Interviewer: Which surface does this minibinder cover on its target, an acyl-CoA thioesterase from Acidobacteriota?

Target: MHGYPLVVPIQVRWRDLDPLDHVNNAVFVTYLEYARIRAWQRFLEYSRGSDVPFVVARIAIDYRRPIRLTDEVKVGVRTARVGRRSFTYEYRIEASGELAAEAESVQVLVDHAGGRTVEVPPEMRRALEEMRGDQD

Starting binder: HVRVLNERAEATREPDGKGALLRLSVTAETPEGRRTVEAERFDPNFPDSNEPFYSFAREFQAAAERALGLR

This is the structural model for those sequences.
């Protein structure tokens, strides 16, 4: 998947389908969540300890094509922006090689109590910057 | 003569941390021109459960189809 440093395969499940045999649009959010978990795991493997918690402040999805049970589904993840206390991922969901959805999410770093935002640590910023990919 | 141009979902967290405003929209080209159908619903349990989002999405799809003349 061109322009996306991280590509995550998705297992479509029967329970994901609506009565028209298409993946319910709300389920796409769970595919994004899984891709974020894989991005987090990749970060932890390379950072060796910069595991600052974050919350998802915003998700937006543009749906382009339905997904069916028999589709081969992949989610590409790249860093769009790294702010002082937040970062934005961009996502591309492909179904059998065709564009199914485009999305973004904004993650805000918080302290372990979850009550206050904190700055993106330098090592985390570096790792996020390495995941920008080709955005043209 | 109705052609869907875009479907979009957004979830934005409330300032007090838990819960999110869900916004769904469909934009279509119709014989009367380009139309957008939108709806909002607050999910007080976001992101702890996806069920309120699934329910809202099903309801919105049905309502949008009626408003756009697809059913």
């Amino acid at each position: 998947m061109h322009g996306y440093p991280l590509v995550v395969p998705i297992q479509v499940r029967w329970r994901d389908l609506d009565p028209l045999d298409h993946v319910n649009n709300a389920v796409f959010v769970t595919y994004l969540e899984y891709a974020r978990i894989r991005a987090w795991q990749r970060f932890l493997e390379y950072s060796r300890g910069s595991d600052v918690p974050f919350v998802v402040a915003r998700i937006a999805i543009d749906y382009r094509r339905p997904i069916r049970l028999t589709d081969e589904v992949k989610v590409g993840v790249r860093t769009a922006r790294v702010g002082r206390r937040s970062f934005t991922y961009e996502y591309r969901i492909e179904a059998s090689g065709e564009l199914a959805a485009e999305a973004e999410s904004v993650q805000v770093l918080v302290d372990h109590a979850g009550g206050r935002t904190v700055e993106v640590p330098p090592e985390m910023r570096r790792a996020l910057e390495e995941m920008r990919g080709d955005q043209d | 003569h109705v052609r869907v141009l875009n479907e979009r979902a957004e979830a934005t967290r409330e300032p007090d941390g838990k819960g999110a405003l869900l916004r769904l929209s469909v934009t279509a080209e119709t014989p009367e021109g380009r139309r957008t159908v939108e709806a909002e619903r607050f999910d007080p349990n976001f992101p702890d459960s996806n069920e309120p989002f699934y329910s809202f999405a099903r309801e919105f799809q049905a309502a949008a189809e009626r408003a756009l003349g697809l059913r």

Designer: The edge of a sheet, target residues Ala57 to Tyr63, which pairs with the binder's first strand, and a neighbouring helix. All structures and binding effects here are computed predictions, not measurements. Each round edits the best design so far, the reference.

Interviewer: Binder Glu7 hydrogen-bonds to target Asn25 and lies against Tyr63; binder Phe53 touches target Ala26 and Val29. Which way does E7D+F53I push binding?

Designer: Downward, in the prediction. The binder cannot be placed reliably, so contacts don't reveal which edit is responsible.

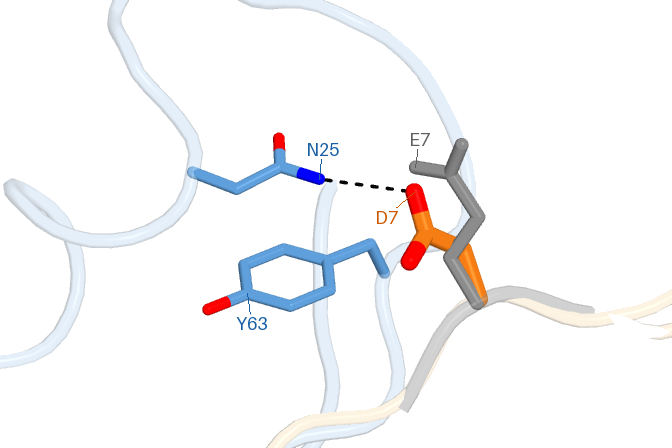
E7D, with the old side chain gray, the new orange, and target Asn25 and Tyr63 blue. Each close-up shows one of several predicted models, with close polar atoms joined by dashes; only those that persist from model to model count as bonds in the text.

Interviewer: Binder Glu10 forms a salt bridge with target Arg58 and touches Ala60. Does E10R help or harm?

Designer: It harms predicted binding badly, leaving no dependable pose. Repulsion between two arginines probably replaces the attraction.

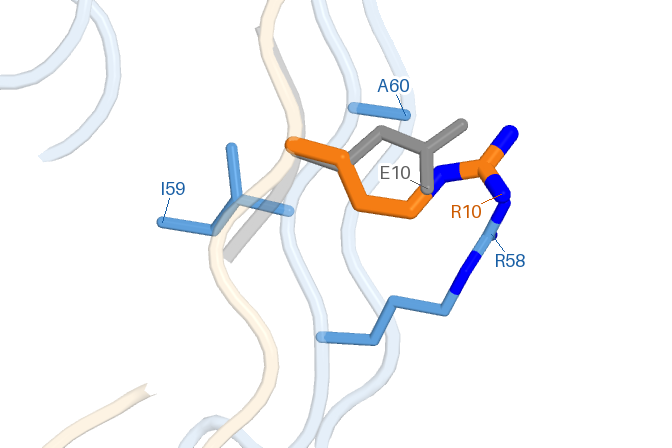
E10R beside target Arg58, Ile59 and Ala60.

Interviewer: Binder Arg8 salt-bridges target Asp62; binder Ala9 pairs backbones with target Ile61 and touches Tyr63. What would you expect from R8G+A9S?

Designer: Probably much weaker binding. Placement is uncertain. Glycine cannot make that bridge and may loosen the strand, but neither edit is isolated.

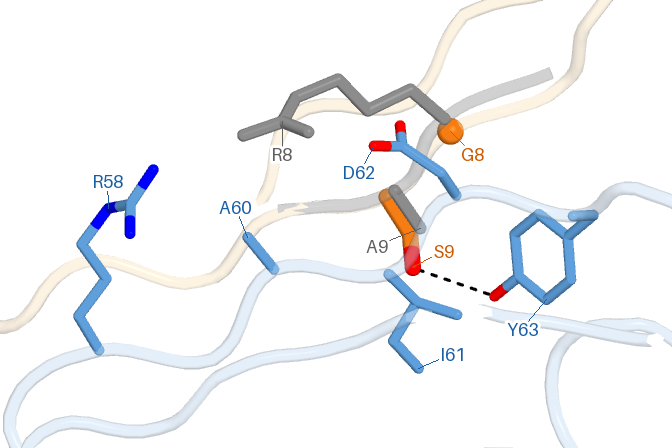
R8G+A9S near target Ile61, Asp62 and Tyr63.

Interviewer: Binder Asp48, in a loop, has no lasting target contact. Does D48N compromise binding?

Designer: No, predicted binding strengthens, and this becomes the reference. Asparagine has no steady partner either, so contacts don't explain the gain.

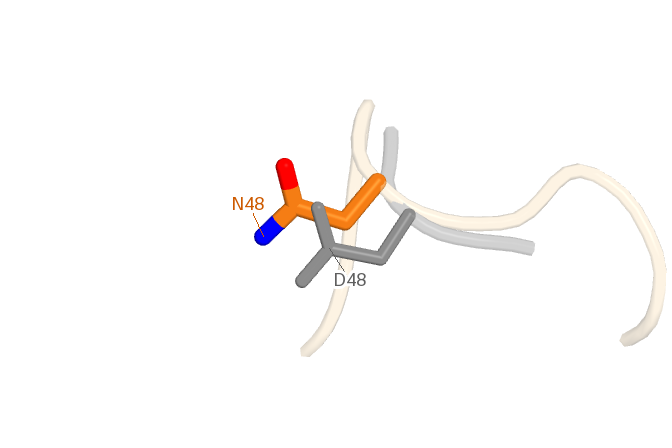
D48N, with no target residue close enough to draw.

Interviewer: E7G removes the binder side chain touching target Asn25 and Tyr63. Does it at least match the reference?

Designer: No, it is predicted to fall short. Only the backbone bond to target Tyr63 survives, suggesting that the side chain contributes too.

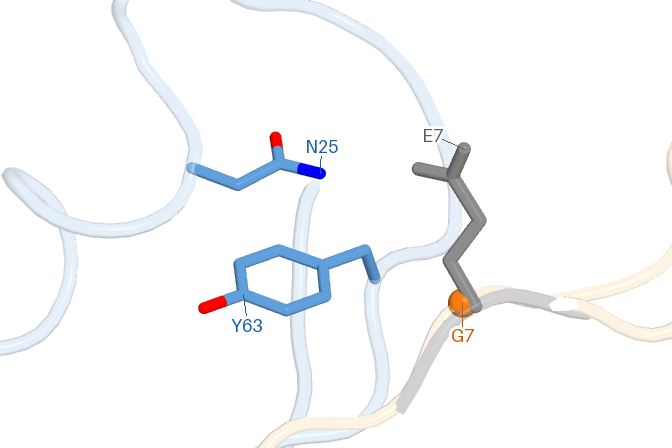
E7G beside target Asn25 and Tyr63.

Interviewer: N6Q+E7G+A9V+E10Q replaces residues contacting target Arg64, Asn25, Tyr63 and Arg58, respectively. Where does binding go?

Designer: Down, as modelled. Binder Gln6 and Val9 keep their partners, but Gly7 loses target Asn25, and binder Gln10 trades the salt bridge for a hydrogen bond. Either loss could matter.

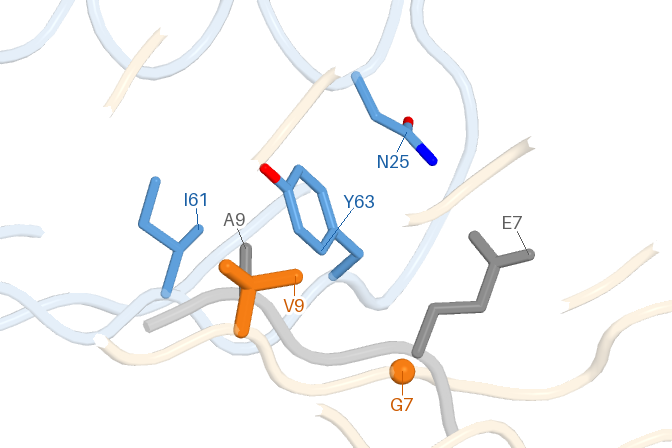
A9V and E7G near target Asn25, Ile61 and Tyr63.

Interviewer: Binder Glu7 meets target Asn25, binder Arg13 target Val55 and Ala57, and binder Phe53 the target helix; binder Ala62 has no steady partner. Does E7Q+R13Q+F53L+A62D help or harm?

Designer: It harms predicted binding. Binder Gln7 keeps its contacts, while Gln13 loses target Val55 and binder Leu53 loses target Ala26. Thinner packing may be the cost.

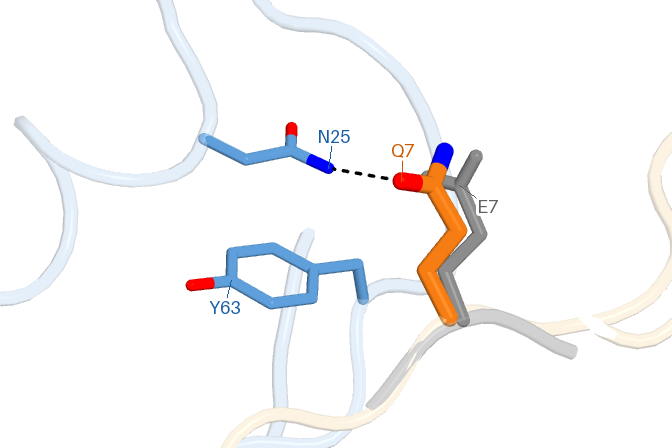
E7Q beside target Asn25 and Tyr63.

Interviewer: E10D shortens the binder acid touching target Arg58 and Ala60. What should that do?

Designer: Weaken binding, by the prediction. The bridge persists, but contact with target Ala60 goes, so length seems to matter alongside charge.

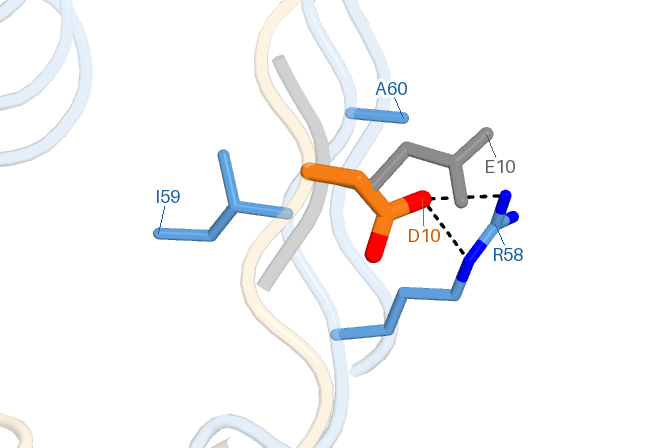
E10D beside target Arg58, Ile59 and Ala60.

Interviewer: Does E10Y, replacing that same partner of target Arg58, compromise binding?

Designer: Yes, severely in the prediction, and no reliable arrangement emerges. A bulky neutral ring presumably cannot substitute for the charge pair.

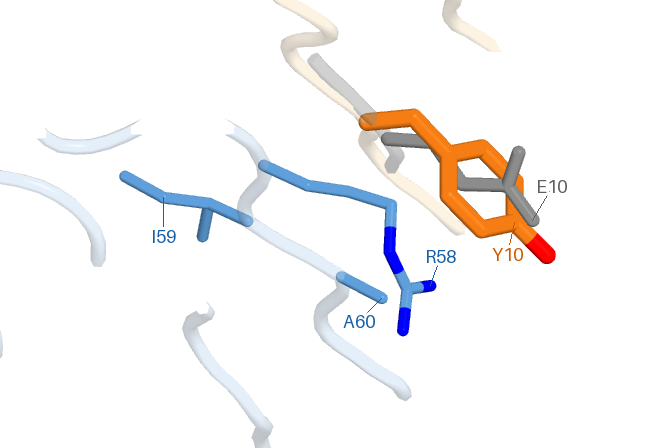
E10Y beside target Arg58, Ile59 and Ala60.

Interviewer: Binder Ala9 touches target Tyr63, and binder Arg13 rests on target Val55 and Ala57. Does A9S+R13L reach the reference's level?

Designer: It is predicted to surpass it, and both edits carry forward. Binder Ser9 adds a hydrogen bond to target Tyr63, while binder Leu13 keeps target Ala57. The pose shifts: binder Phe53 leaves the target helix, and binder Phe46 reaches target Val55. The hydroxyl may help, but the credit cannot be separated.

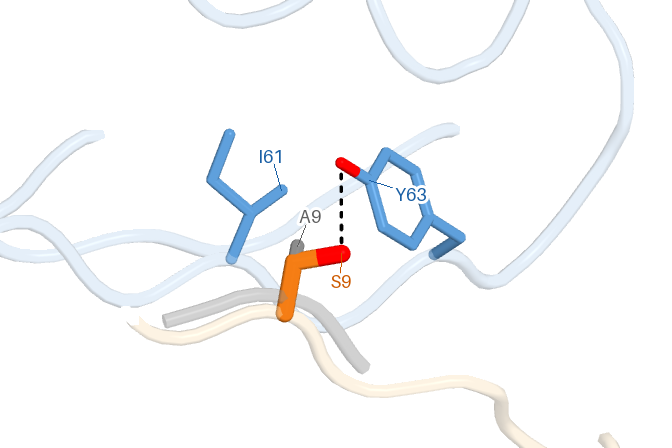
A9S beside target Ile61 and Tyr63.

Interviewer: In the binder's helix, Phe53 now touches target Val56. Binder Ser55 lacks steady contacts, binder Ala57 grazes target Ala26, and binder Arg58 leans on that alanine. Which way does F53L+S55E+A57V+R58K push binding?

Designer: Upward, as computed, giving a new reference. Binder Leu53 nestles against target Val56 through Ile59. Binder Val57 and Lys58 reach target Val29, the lysine also target Thr30, while binder Glu55 stays free. Together, the edits probably seat the helix better on this largely nonpolar patch.

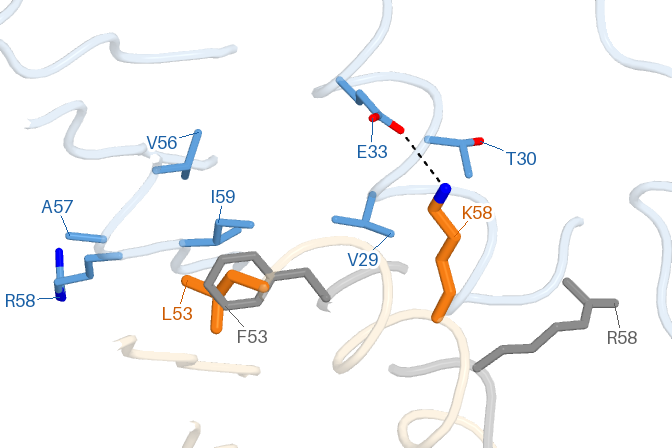
F53L and R58K near target Val29, Thr30 and Val56 through Ile59.

Interviewer: Binder Leu13 covers target Val55 and Ala57; binder Glu65 hydrogen-bonds to target Asn25. Does L13R+E65L help or harm?

Designer: It greatly harms predicted binding. The pose moves, binder Arg13 misses target Val55, and binder Leu65 finds no lasting partner. Losing a hold at each end of the interface may explain it.

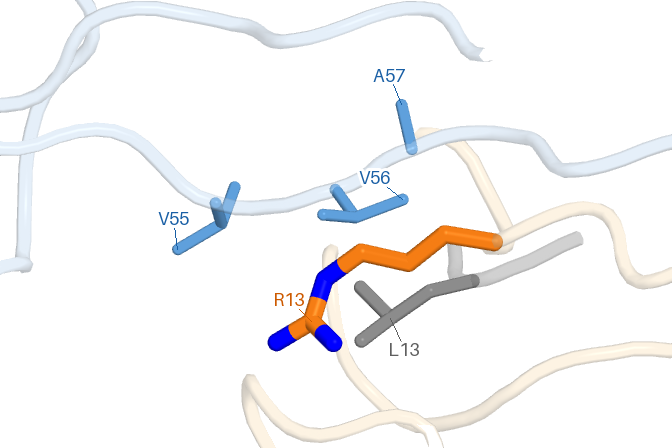
L13R beside target Val55, Val56 and Ala57.

Interviewer: Binder Ser9 bonds to target Tyr63, and binder Leu53 lies along the target strand. What do you expect of S9V+L53Y?

Designer: I expect far weaker binding. Valine loses the hydroxyl's bond. Tyrosine bonds to the target backbone but gives up packing against target Ala57 and Arg58. Either side chain may be too bulky.

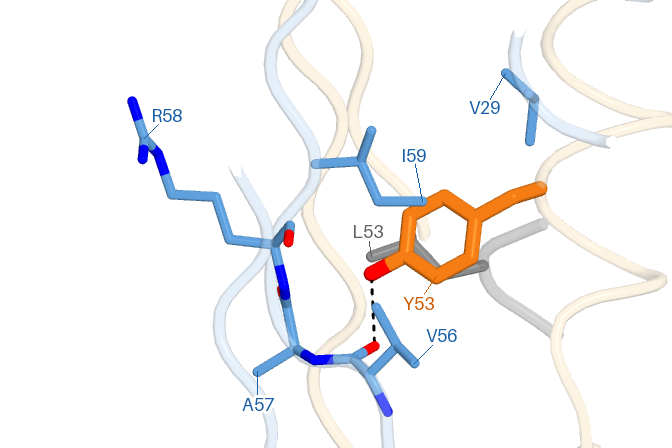
L53Y near target Val29 and Val56 through Ile59.

Interviewer: Binder Leu5 touches target Tyr63, and binder Arg8 and Glu10 make their salt bridges. Binder Tyr54 sits among target Val29, Glu33, Val56 and Ile59, bonding to target Arg36. Does L5M+R8I+E10G+Y54H compromise binding?

Designer: Yes, predicted binding drops sharply, with no trustworthy placement. Removing both bridges is a plausible cause, though the other edits may contribute.

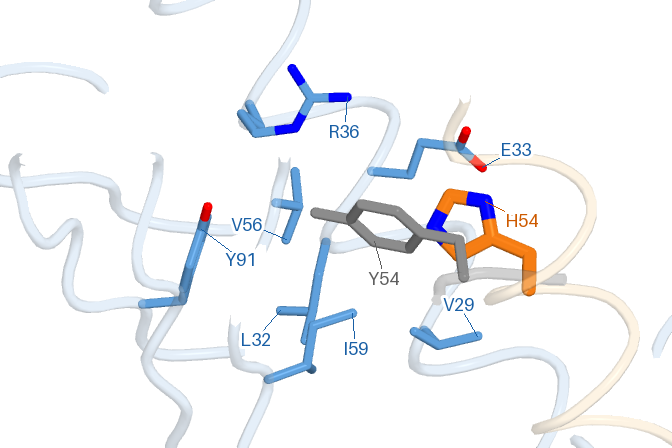
Y54H laid onto the earlier design's pose, near target Val29, Glu33, Arg36, Val56 and Ile59.

Interviewer: V4Q+E10T+E51D+L53M replaces residues contacting target Arg64, Arg58, Arg36 and Val56 through Ile59, respectively. Does it clear the reference's bar?

Designer: It roughly matches it in the prediction, so the reference stays. Binder Gln4 loses its contact, Thr10 and Asp51 lack the salt bridges, and Met53 covers less strand. New contacts, including binder Asn6 with target Arg64, may compensate, but the tie is not well explained.

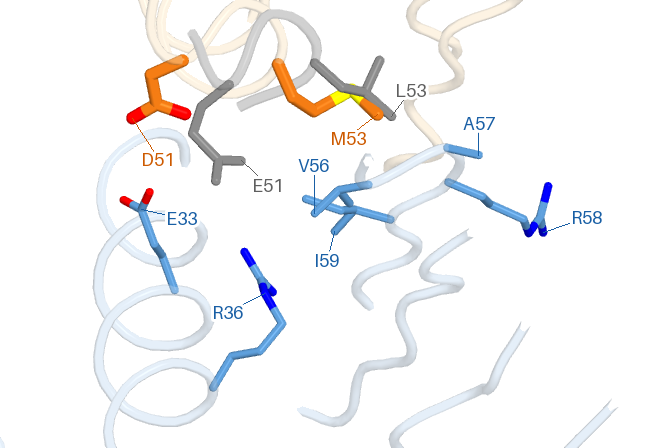
L53M and E51D near target Glu33, Arg36, Arg58 and Ile59.

Interviewer: Binder Arg8 pairs with target Asp62, and binder Glu65 with target Asn25. In which direction does R8F+E65L move binding?

Designer: Far downward, as modelled. The pose shifts, binder Phe8 lies over target Ala60 through Asp62 without a salt bridge, and binder Leu65 disengages. Nonpolar side chains apparently cannot replace this pair of polar contacts.

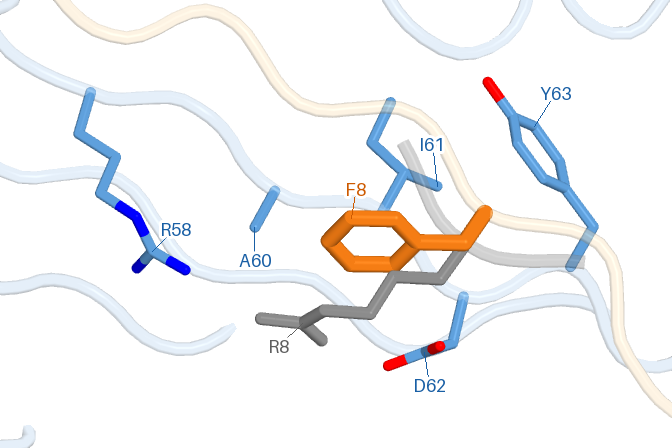
R8F near target Ala60, Ile61 and Asp62.

Interviewer: Which design comes out best?

Designer: The one carrying A9S+R13L+D48N+F53L+S55E+A57V+R58K, predicted to bind far better than the start, with a confidently modelled interface.

Final binder: HVRVLNERSEATLEPDGKGALLRLSVTAETPEGRRTVEAERFDPNFPNSNEPLYEFVKEFQAAAERALGLR

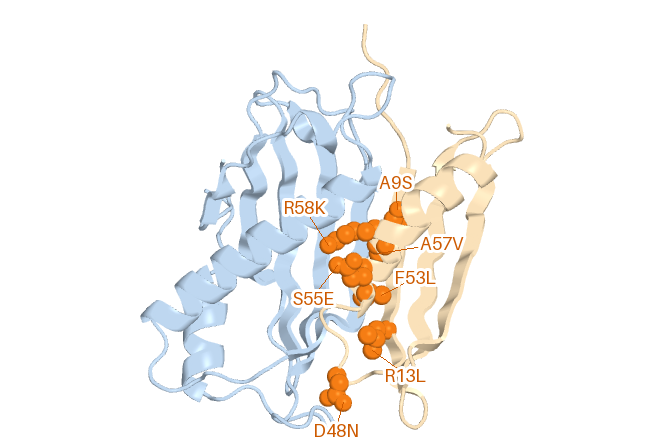
The final complex, target pale blue and binder pale orange, with side chains changed from the start as orange spheres.

Interviewer: What does this target want from a binder?

Designer: The predictions favor a strand paired along its sheet edge, with binder Glu7 reaching target Asn25, binder Arg8 opposite target Asp62, binder Ser9 bonding to target Tyr63, and binder Glu10 opposite target Arg58.

They also favor binder Leu13, Leu53, Tyr54 and Val57 over the nonpolar surface around target Val29, Val55, Val56 and Ile59, with polar binder Glu65 at target Asn25. Many of these preferences rest on combined edits; binder Asn48 helps alone, for no evident reason.

They disfavor glycine in the binder's strand and nonpolar replacements for its polar contacts. At binder position 10, avoid arginine and tyrosine especially: even aspartate falls short, although threonine is tolerated in one combination.